# Tuning a minibinder against penguin myoglobin

The target is myoglobin, the oxygen-storing protein of muscle, from the emperor penguin Aptenodytes forsteri. Its site spans helices and a loop, mixing charged side chains with prolines and methionines.

Target sequence: GLNDQEWQQVLTMWGKVESDLAGHGHAVLMRLFKSHPETMDRFDKFRGLKTPDEMRGSEDMKKHGVTVLTLGQILKKKGHHEAELKPLSQTHATKHKVPVKYLEFISEAIMKVIAQKHASNFGADAQEAMKKALELFRNDMASKYKEFGFQG

Starting sequence of the 86-residue binder: MTREEIRALARKILEEKLEKNKEKIERLLRENPNKAVQLMIFLDLETGEVGDLVAVIEDDPSIPPVIIDIDEEDNDVIIFMRMIRQ

This is the structural model for those sequences.
């Protein structure tokens, strides 16, 4: 788990993400789809995007990016996120069928985007704290997947 | 690196990945007549890491020119190439 200082570092950094959720969310999806293009198959509405310029201009990707970054509401619970995680894990397991590995890829994309956009504020301690918070989220999602009978 | 140097690197990597994945690509083309196989390769210019070749089947069989998209802000490259069965 994270201690109080680690949670403070996570939430301070997430405040910067929230200053432009659409911009950060779109950048996260761009990084995800560039670095792991196989993940696009979970997003049928994006399959018609034929070029990087179309991906950059996609309003649907911008909207979905904001949805992806609602993760911040879970981070604000500092690990006490059972009530928030239950409906999210159920939707991801049963409706979207998002495997645990894709949650790892999204976490990597989040870390890279934050590092690119906020390098001066994202030092080693903040990076370690954010990794821990994202790992806690993924581990708890994976546990909920098992409760719903989804291997992920 | 200059943009010209990055494009040259991207073309070299594309050639290497096409050769390494030749049998996979030929199988996908054979199995998907009247469709295109879209190939995608990622280069992280900050770390030098090169992603695996990813292939996706596209219903639109049109063949645009190869795209080498250099993103200076993100410091990365994505290569898009489409192929159809000859």
């Amino acid at each position: 788990g994270l201690n109080d200082q680690e949670w403070q570092q996570v939430l301070t950094m997430w405040g910067k993400v929230e200053s432009d959720l659409a911009g950060h969310g779109h950048a996260v999806l761009m990084r995800l789809f560039k670095s792991h293009p196989e993940t696009m198959d979970r997003f049928d509405k994006f399959r018609g995007l034929k070029t990087p310029d179309e991906m950059r201009g996609s309003e649907d990707m911008k909207k979905h990016g904001v949805t992806v970054l609602t993760l911040g509401q879970i981070l604000k619970k500092k690990g006490h996120h059972e009530a928030e995680l239950k409906p999210l894990s159920q939707t991801h397991a049963t409706k979207h069928k998002v495997p645990v590995k894709y949650l790892e890829f999204i976490s990597e994309a989040i870390m890279k985007v934050i590092a690119q956009k906020h390098a001066s504020n994202f030092g080693a301690d903040a990076q370690e704290a954010m990794k821990k918070a994202l790992e806690l989220f993924r581990n708890d999602m994976a546990s909920k997947y098992k409760e719903f009978g989804f291997q992920g | 690196m200059t943009r010209e140097e990055i494009r040259a690197l991207a073309r070299k990597i594309l050639e290497e990945k096409l050769e390494k994945n030749k049998e996979k690509i030929e199988r996908l083309l054979r199995e998907n007549p009247n469709k295109a196989v879209q190939l995608m390769i990622f280069l992280d210019l900050e770390t030098g890491e090169v992603g695996d070749l990813v292939a996706v089947i596209e219903d639109d069989p049109s063949i645009p020119p190869v795209i080498i998209d250099i993103d200076e802000e993100d410091n990365d490259v994505i290569i898009f190439m489409r192929m159809i069965r000859q």

All structures and binding effects here come from computation, not experiment. Each design changes the baseline, meaning the best binder so far. Residues belong to the binder unless identified as the target's.

1. What happens with Val54Ile and Ile67Glu together? Predicted affinity decreases sharply. In the baseline, Val54 on strand 2 rests against target Pro37, and Ile67 on strand 3 against target Thr51 and Pro52. This design has no reliable bound model, so added bulk, new charge or both could be responsible.

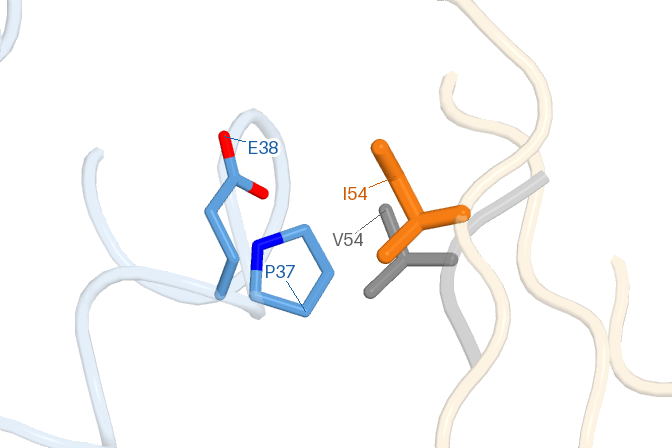
Val54Ile near target Pro37 and Glu38, with the old side chain gray, the new one orange and target residues blue. Each close-up shows one of several predicted models, with close polar atoms joined by dashes; only those that persist from model to model count as bonds in the text.

2. How do Asn34Asp and Ile78Met fare? The pair is computed to be strongly unfavorable. Loop residue Asn34 has no consistent target partner, while Ile78 on strand 4 lies against target Lys34 and Pro52. The altered binder cannot be placed with confidence, and neither change can be singled out.

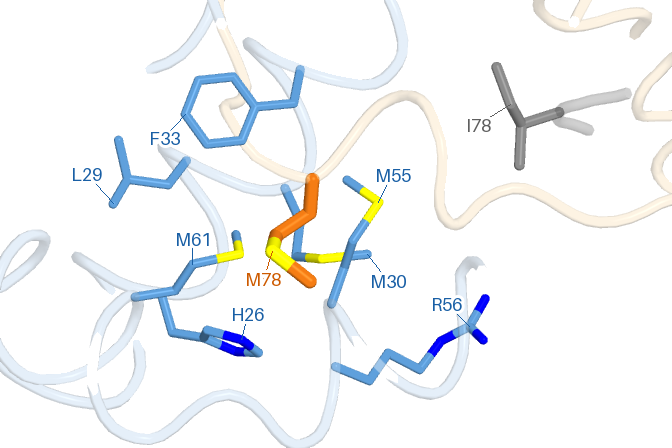
Ile78Met, overlaid on the earlier pose, near target Met30, Phe33, Met55 and Arg56.

3. What does Asp74Asn do? It is predicted to impair binding severely. From its loop, Asp74 forms a salt bridge with target Lys34 and a backbone hydrogen bond with target Gln116. Asparagine keeps the shape without the charge, but with no dependable model the cause stays open.

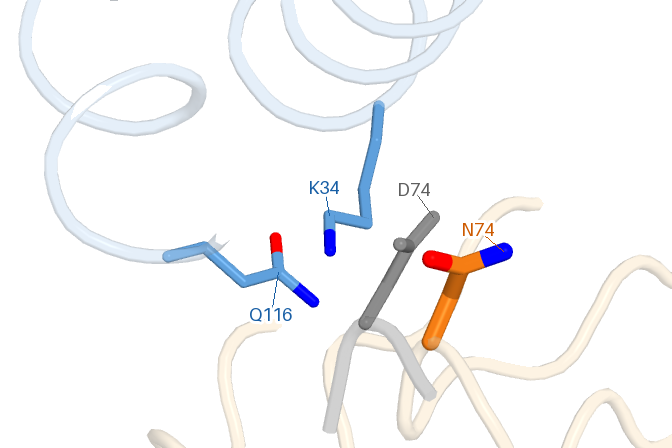
Asp74Asn beside target Lys34 and Gln116.

4. What if Asp74Asn comes with Ile78Leu? Predicted affinity is about level, and the baseline stays. Asn74 rests against target Gln116 without the old polar bonds, while Leu78 keeps target Lys34 but loses target Pro52. These contacts do not explain why leucine offsets the asparagine's penalty.

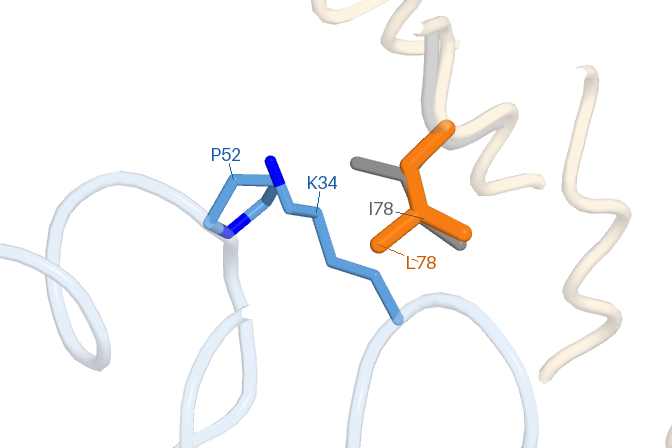
Ile78Leu with target Lys34 and Pro52.

5. How does Asp69Leu compare? It comes out far behind in the prediction. Asp69 on strand 3 touches target Pro52 and pairs with target Arg56, despite the like charge of target Asp53 nearby. The leucine design has no trustworthy pose, plausibly because a hydrocarbon cannot replace that salt bridge.

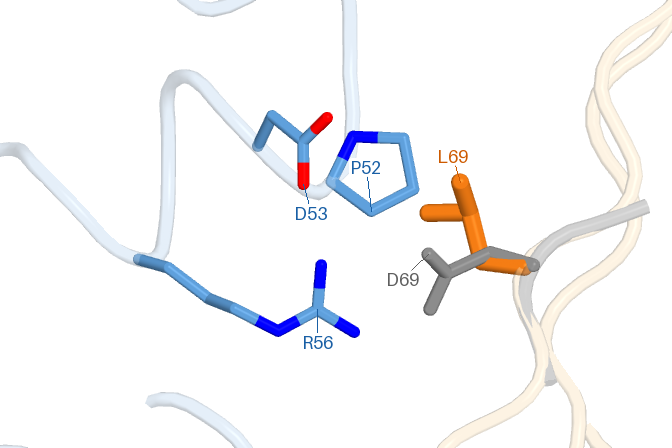
Asp69Leu, overlaid on the earlier pose, near target Pro52, Asp53 and Arg56.

6. What about Val54Ile alone? Predicted affinity decreases steeply, and no bound arrangement is reliable. Valine's fit against target Pro37 may leave little room for an extra carbon. This change could account for the first design's result, leaving the effect of Ile67Glu unknown.

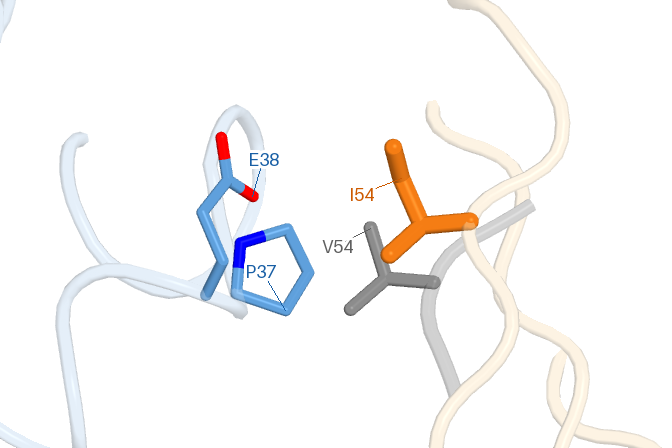
Val54Ile beside target Pro37 and Glu38.

7. What follows from Ala55Arg? It is predicted to boost binding greatly and becomes the baseline. Ala55 on strand 2 has no lasting contact, whereas arginine hydrogen-bonds to the backbone of target Phe46 and Leu49. Its length and donor groups probably suit the carbonyls there. The binder also shifts: Gln38 bonds to the backbone of target Lys50, Phe42 replaces Val54 against target Pro37, and Arg82 leaves the like-charged target Lys50.

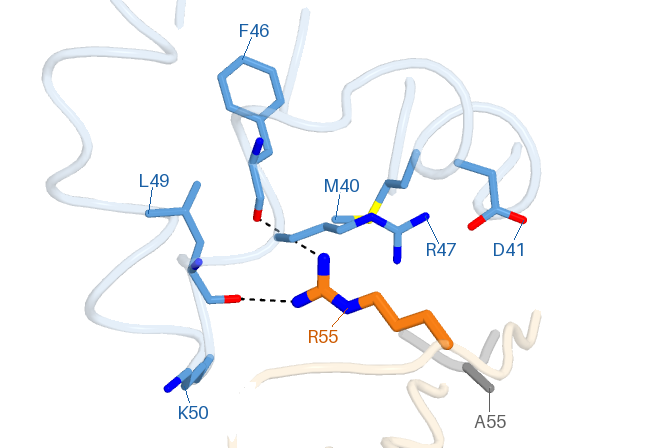
Ala55Arg near target Phe46, Leu49 and Lys50, with the old binder overlaid on the new pose.

8. Where does Asp74Glu land? It comes out ahead in the prediction and is carried forward. Glutamate keeps a hydrogen bond to target Gln116 but gives up the salt bridge to target Lys34. The longer side chain may reach the glutamine more comfortably, though the contacts show no clear gain.

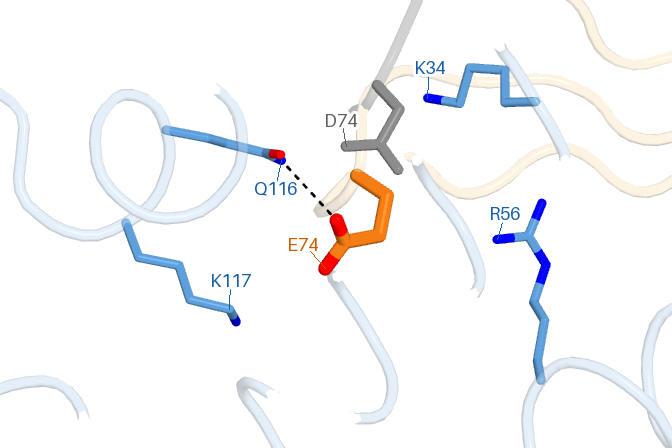
Asp74Glu among target Lys34, Arg56, Gln116 and Lys117.

9. What do Asp69Ser and Phe80Asp do together? They are predicted to diminish binding. Ser69 trades the salt bridge for hydrogen bonds to target Asp53 and Arg56. On strand 4, Phe80 covers target Lys50, Thr51 and Pro52, whereas aspartate reaches only the proline. Either loss could outweigh the new bonds.

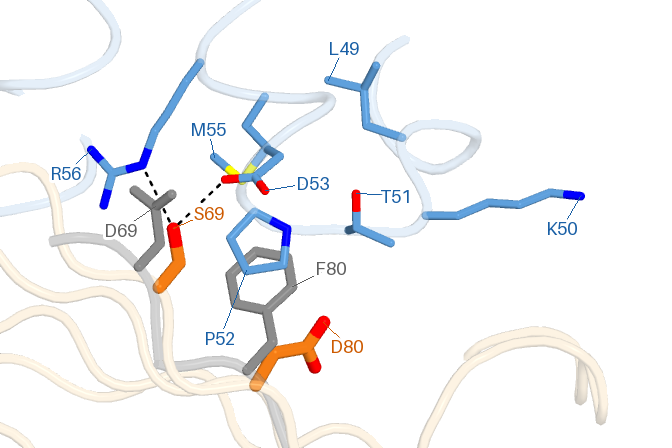
Asp69Ser and Phe80Asp with target Lys50, Thr51, Pro52, Asp53 and Arg56.

10. How about Phe42Val with Asp76Tyr? The combination is computed to be unfavorable. On strand 1, the smaller Val42 still meets target Lys34 and Pro37 but misses target Met55. On strand 4, Tyr76 touches target Lys34 but lacks aspartate's salt bridges to that lysine and target Arg56. Both changes may contribute.

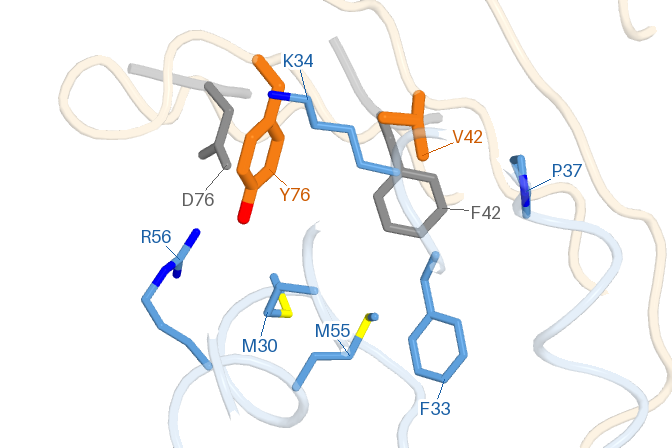
Phe42Val and Asp76Tyr near target Lys34, Pro37, Met55 and Arg56.

11. What is the effect of Asp76Glu? Predicted affinity decreases. The salt bridges to target Lys34 and Arg56 survive, but neighboring Ile78 loses its contact with that arginine. Charge alone seems insufficient here, and the shorter aspartate may fit the local packing better.

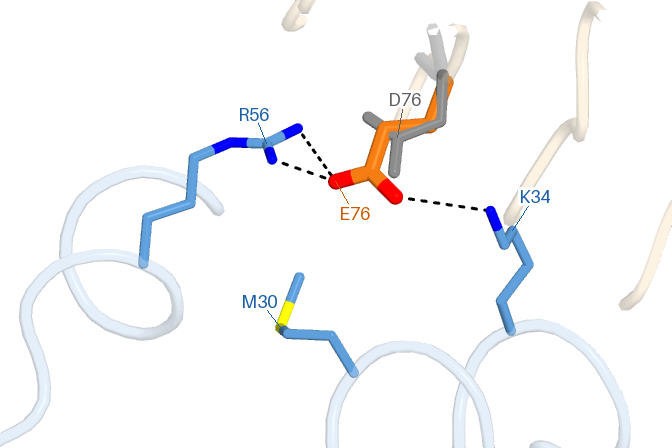
Asp76Glu with target Met30, Lys34 and Arg56.

12. How does Glu58Asp fare? Predicted binding is essentially unchanged, and the change is not kept. Both residues make a backbone hydrogen bond with target Lys50 from this loop, which may be why side-chain length matters little.

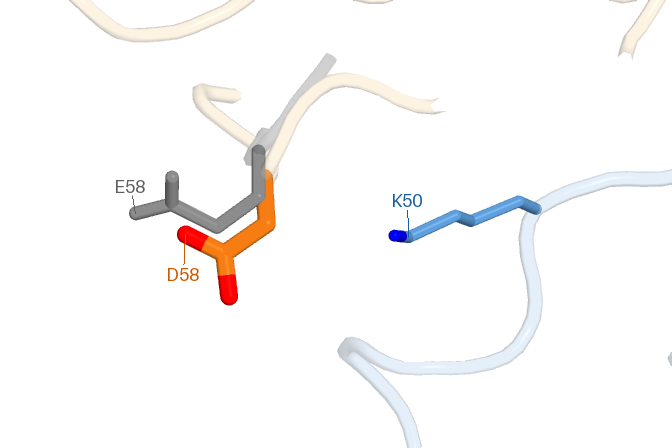
Glu58Asp beside target Lys50.

13. What comes of Asp59Phe plus Asp69Ala? This design falls behind in the prediction. Loop residue Asp59 only grazes target Lys50, and phenylalanine finds no regular partner. Ala69 stays against target Pro52 but cannot pair with target Arg56. That loss fits the other designs altering position 69, although it is not isolated here.

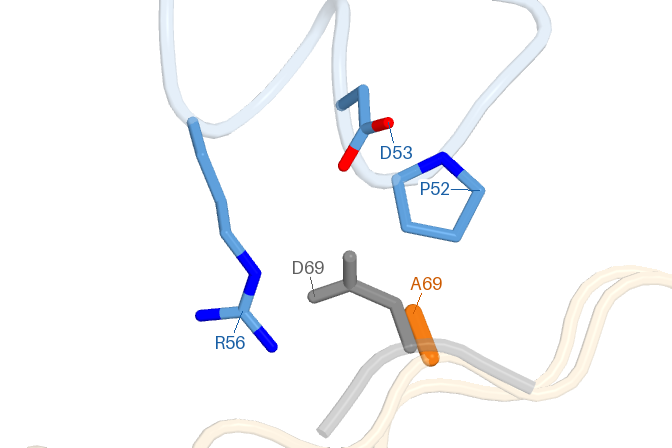
Asp69Ala near target Pro52, Asp53 and Arg56.

14. What happens with Phe42Trp and Phe80Arg? They are predicted to impair binding greatly. In the baseline, Phe42 lies against target Lys34, Pro37 and Met55, and Phe80 along target Lys50 to Pro52. No convincing complex emerges. Tryptophan might crowd the first patch, or arginine might be repelled by target Lys50.

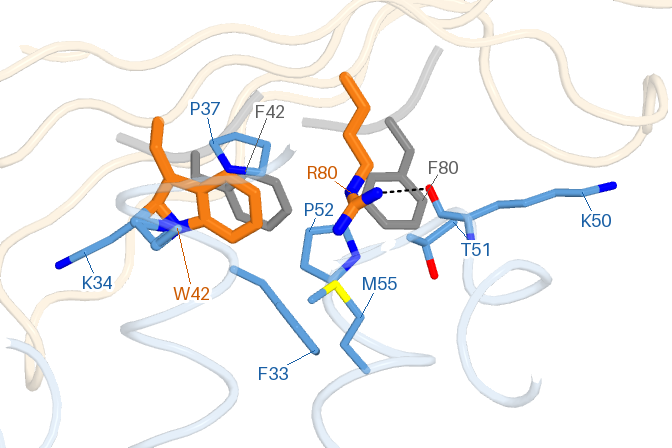
Phe42Trp and Phe80Arg with target Lys34, Pro37, Lys50, Pro52 and Met55.

15. Where do Lys17Leu and Asp76Glu leave the binder? It comes out behind in the prediction. Position 17 on helix 1 makes no persistent target contact with either residue. Glu76 again keeps its salt bridges while Ile78 loses target Arg56, so the result probably reflects Asp76Glu.

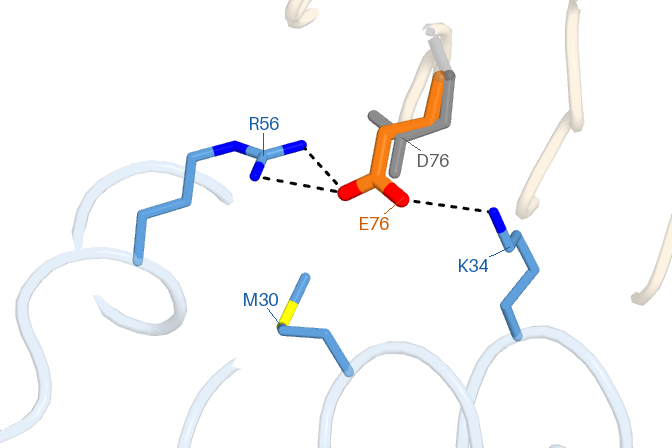
Asp76Glu among target Met30, Lys34 and Arg56.

16. What about Gln38Met with Asp76Gln? The pair is predicted to diminish binding. Met38 on strand 1 settles against target Lys50, which glutamine only brushes in the baseline. Neutral Gln76 loses the salt bridges and scarcely reaches target Met30 and Lys34. That seems the likelier cause, though the changes are not separated.

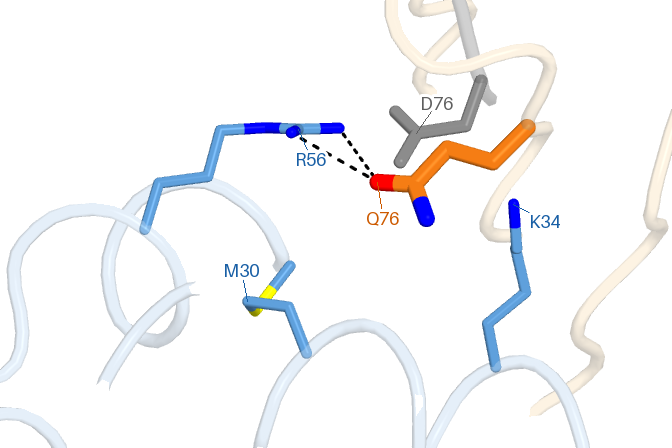
Asp76Gln near target Met30, Lys34 and Arg56.

17. How do Gln38Lys and Asp71Asn compare with the baseline? They are computed to be highly unfavorable. Lys38 hydrogen-bonds to the backbone of target Leu49, while Arg55 loses its bond there. On strand 3, Asn71 still touches target Arg56 but forms no salt bridge. Both changes make the binder more positive, which may be costly beside these basic target residues.

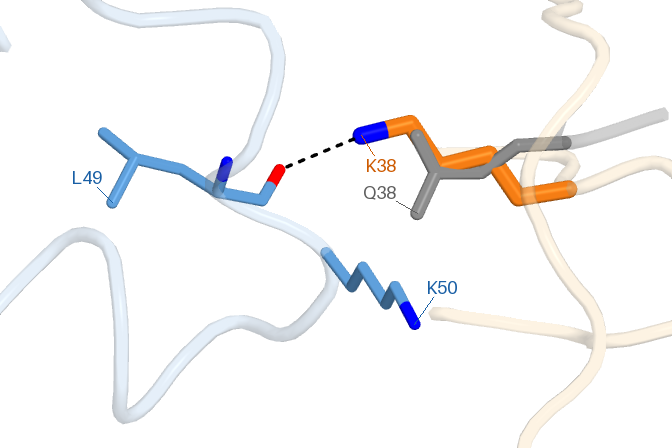
Gln38Lys beside target Leu49 and Lys50.

18. What do Gly51Asn and Ile78Met do? Predicted affinity increases, and both join the baseline. Gly51 on strand 2 hardly meets the target, whereas asparagine hydrogen-bonds to the backbone of target Lys34 and Ser35 and touches target Pro37. Flexible Met78 keeps target Pro52 and exchanges target Arg56 for target Met30 and Lys34. The gain could come from either change or both.

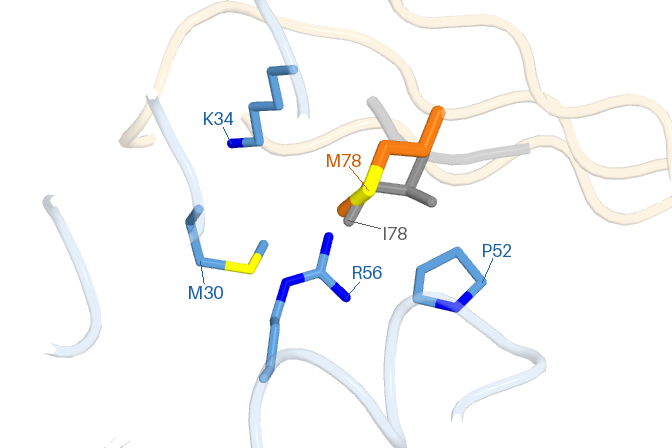
Ile78Met with target Met30, Lys34, Pro52 and Arg56.

19. What is the effect of Glu74Leu? Predicted affinity holds about steady, so Glu74 stays. Leucine leans on target Gln116 instead of hydrogen-bonding to it, and Asp71 loses its salt bridge to target Arg56. Packing can apparently substitute for the polar contact in this setting.

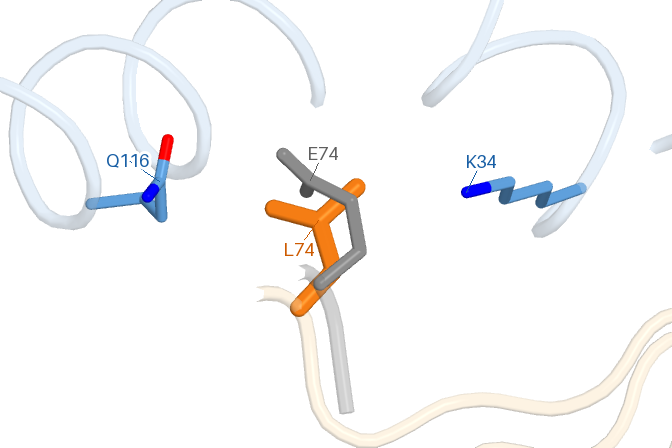
Glu74Leu near target Lys34 and Gln116.

The best design overall carries Gly51Asn, Ala55Arg, Asp74Glu and Ile78Met. It comes out far ahead of the start in the prediction, with a confidently modelled interface.

Final sequence: MTREEIRALARKILEEKLEKNKEKIERLLRENPNKAVQLMIFLDLETGEVNDLVRVIEDDPSIPPVIIDIDEEENDVMIFMRMIRQ

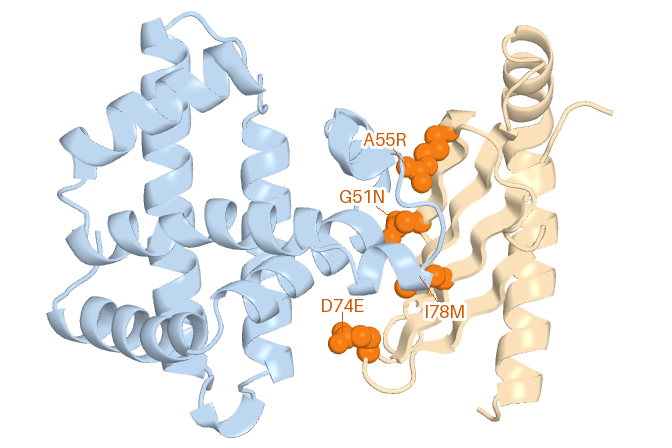
The final complex, with the target pale blue, the binder pale orange and side chains that differ from the start as orange spheres.

So what does this target want from a binder? The predictions favor side chains that donate hydrogen bonds to its backbone: above all Arg55, reaching target Leu49, and possibly Asn51 at target Lys34 and Ser35. They also favor hydrophobic cover around the target's prolines, with Phe42 on target Pro37 and Ile67, Met78 and Phe80 around target Pro52, though these positions are changed only in combination.

Short acids are preferred at positions 69 and 76, and perhaps 71, facing target Arg56 and Lys34. Position 74 depends on context, with glutamate or leucine serving beside target Gln116. The predictions argue against lengthening Asp76, removing the charge of Asp69 or Asp76, and making Val54Ile or Asp74Asn alone in the starting binder. More tentatively, they discourage resizing Phe42 or putting a charge in place of Phe80.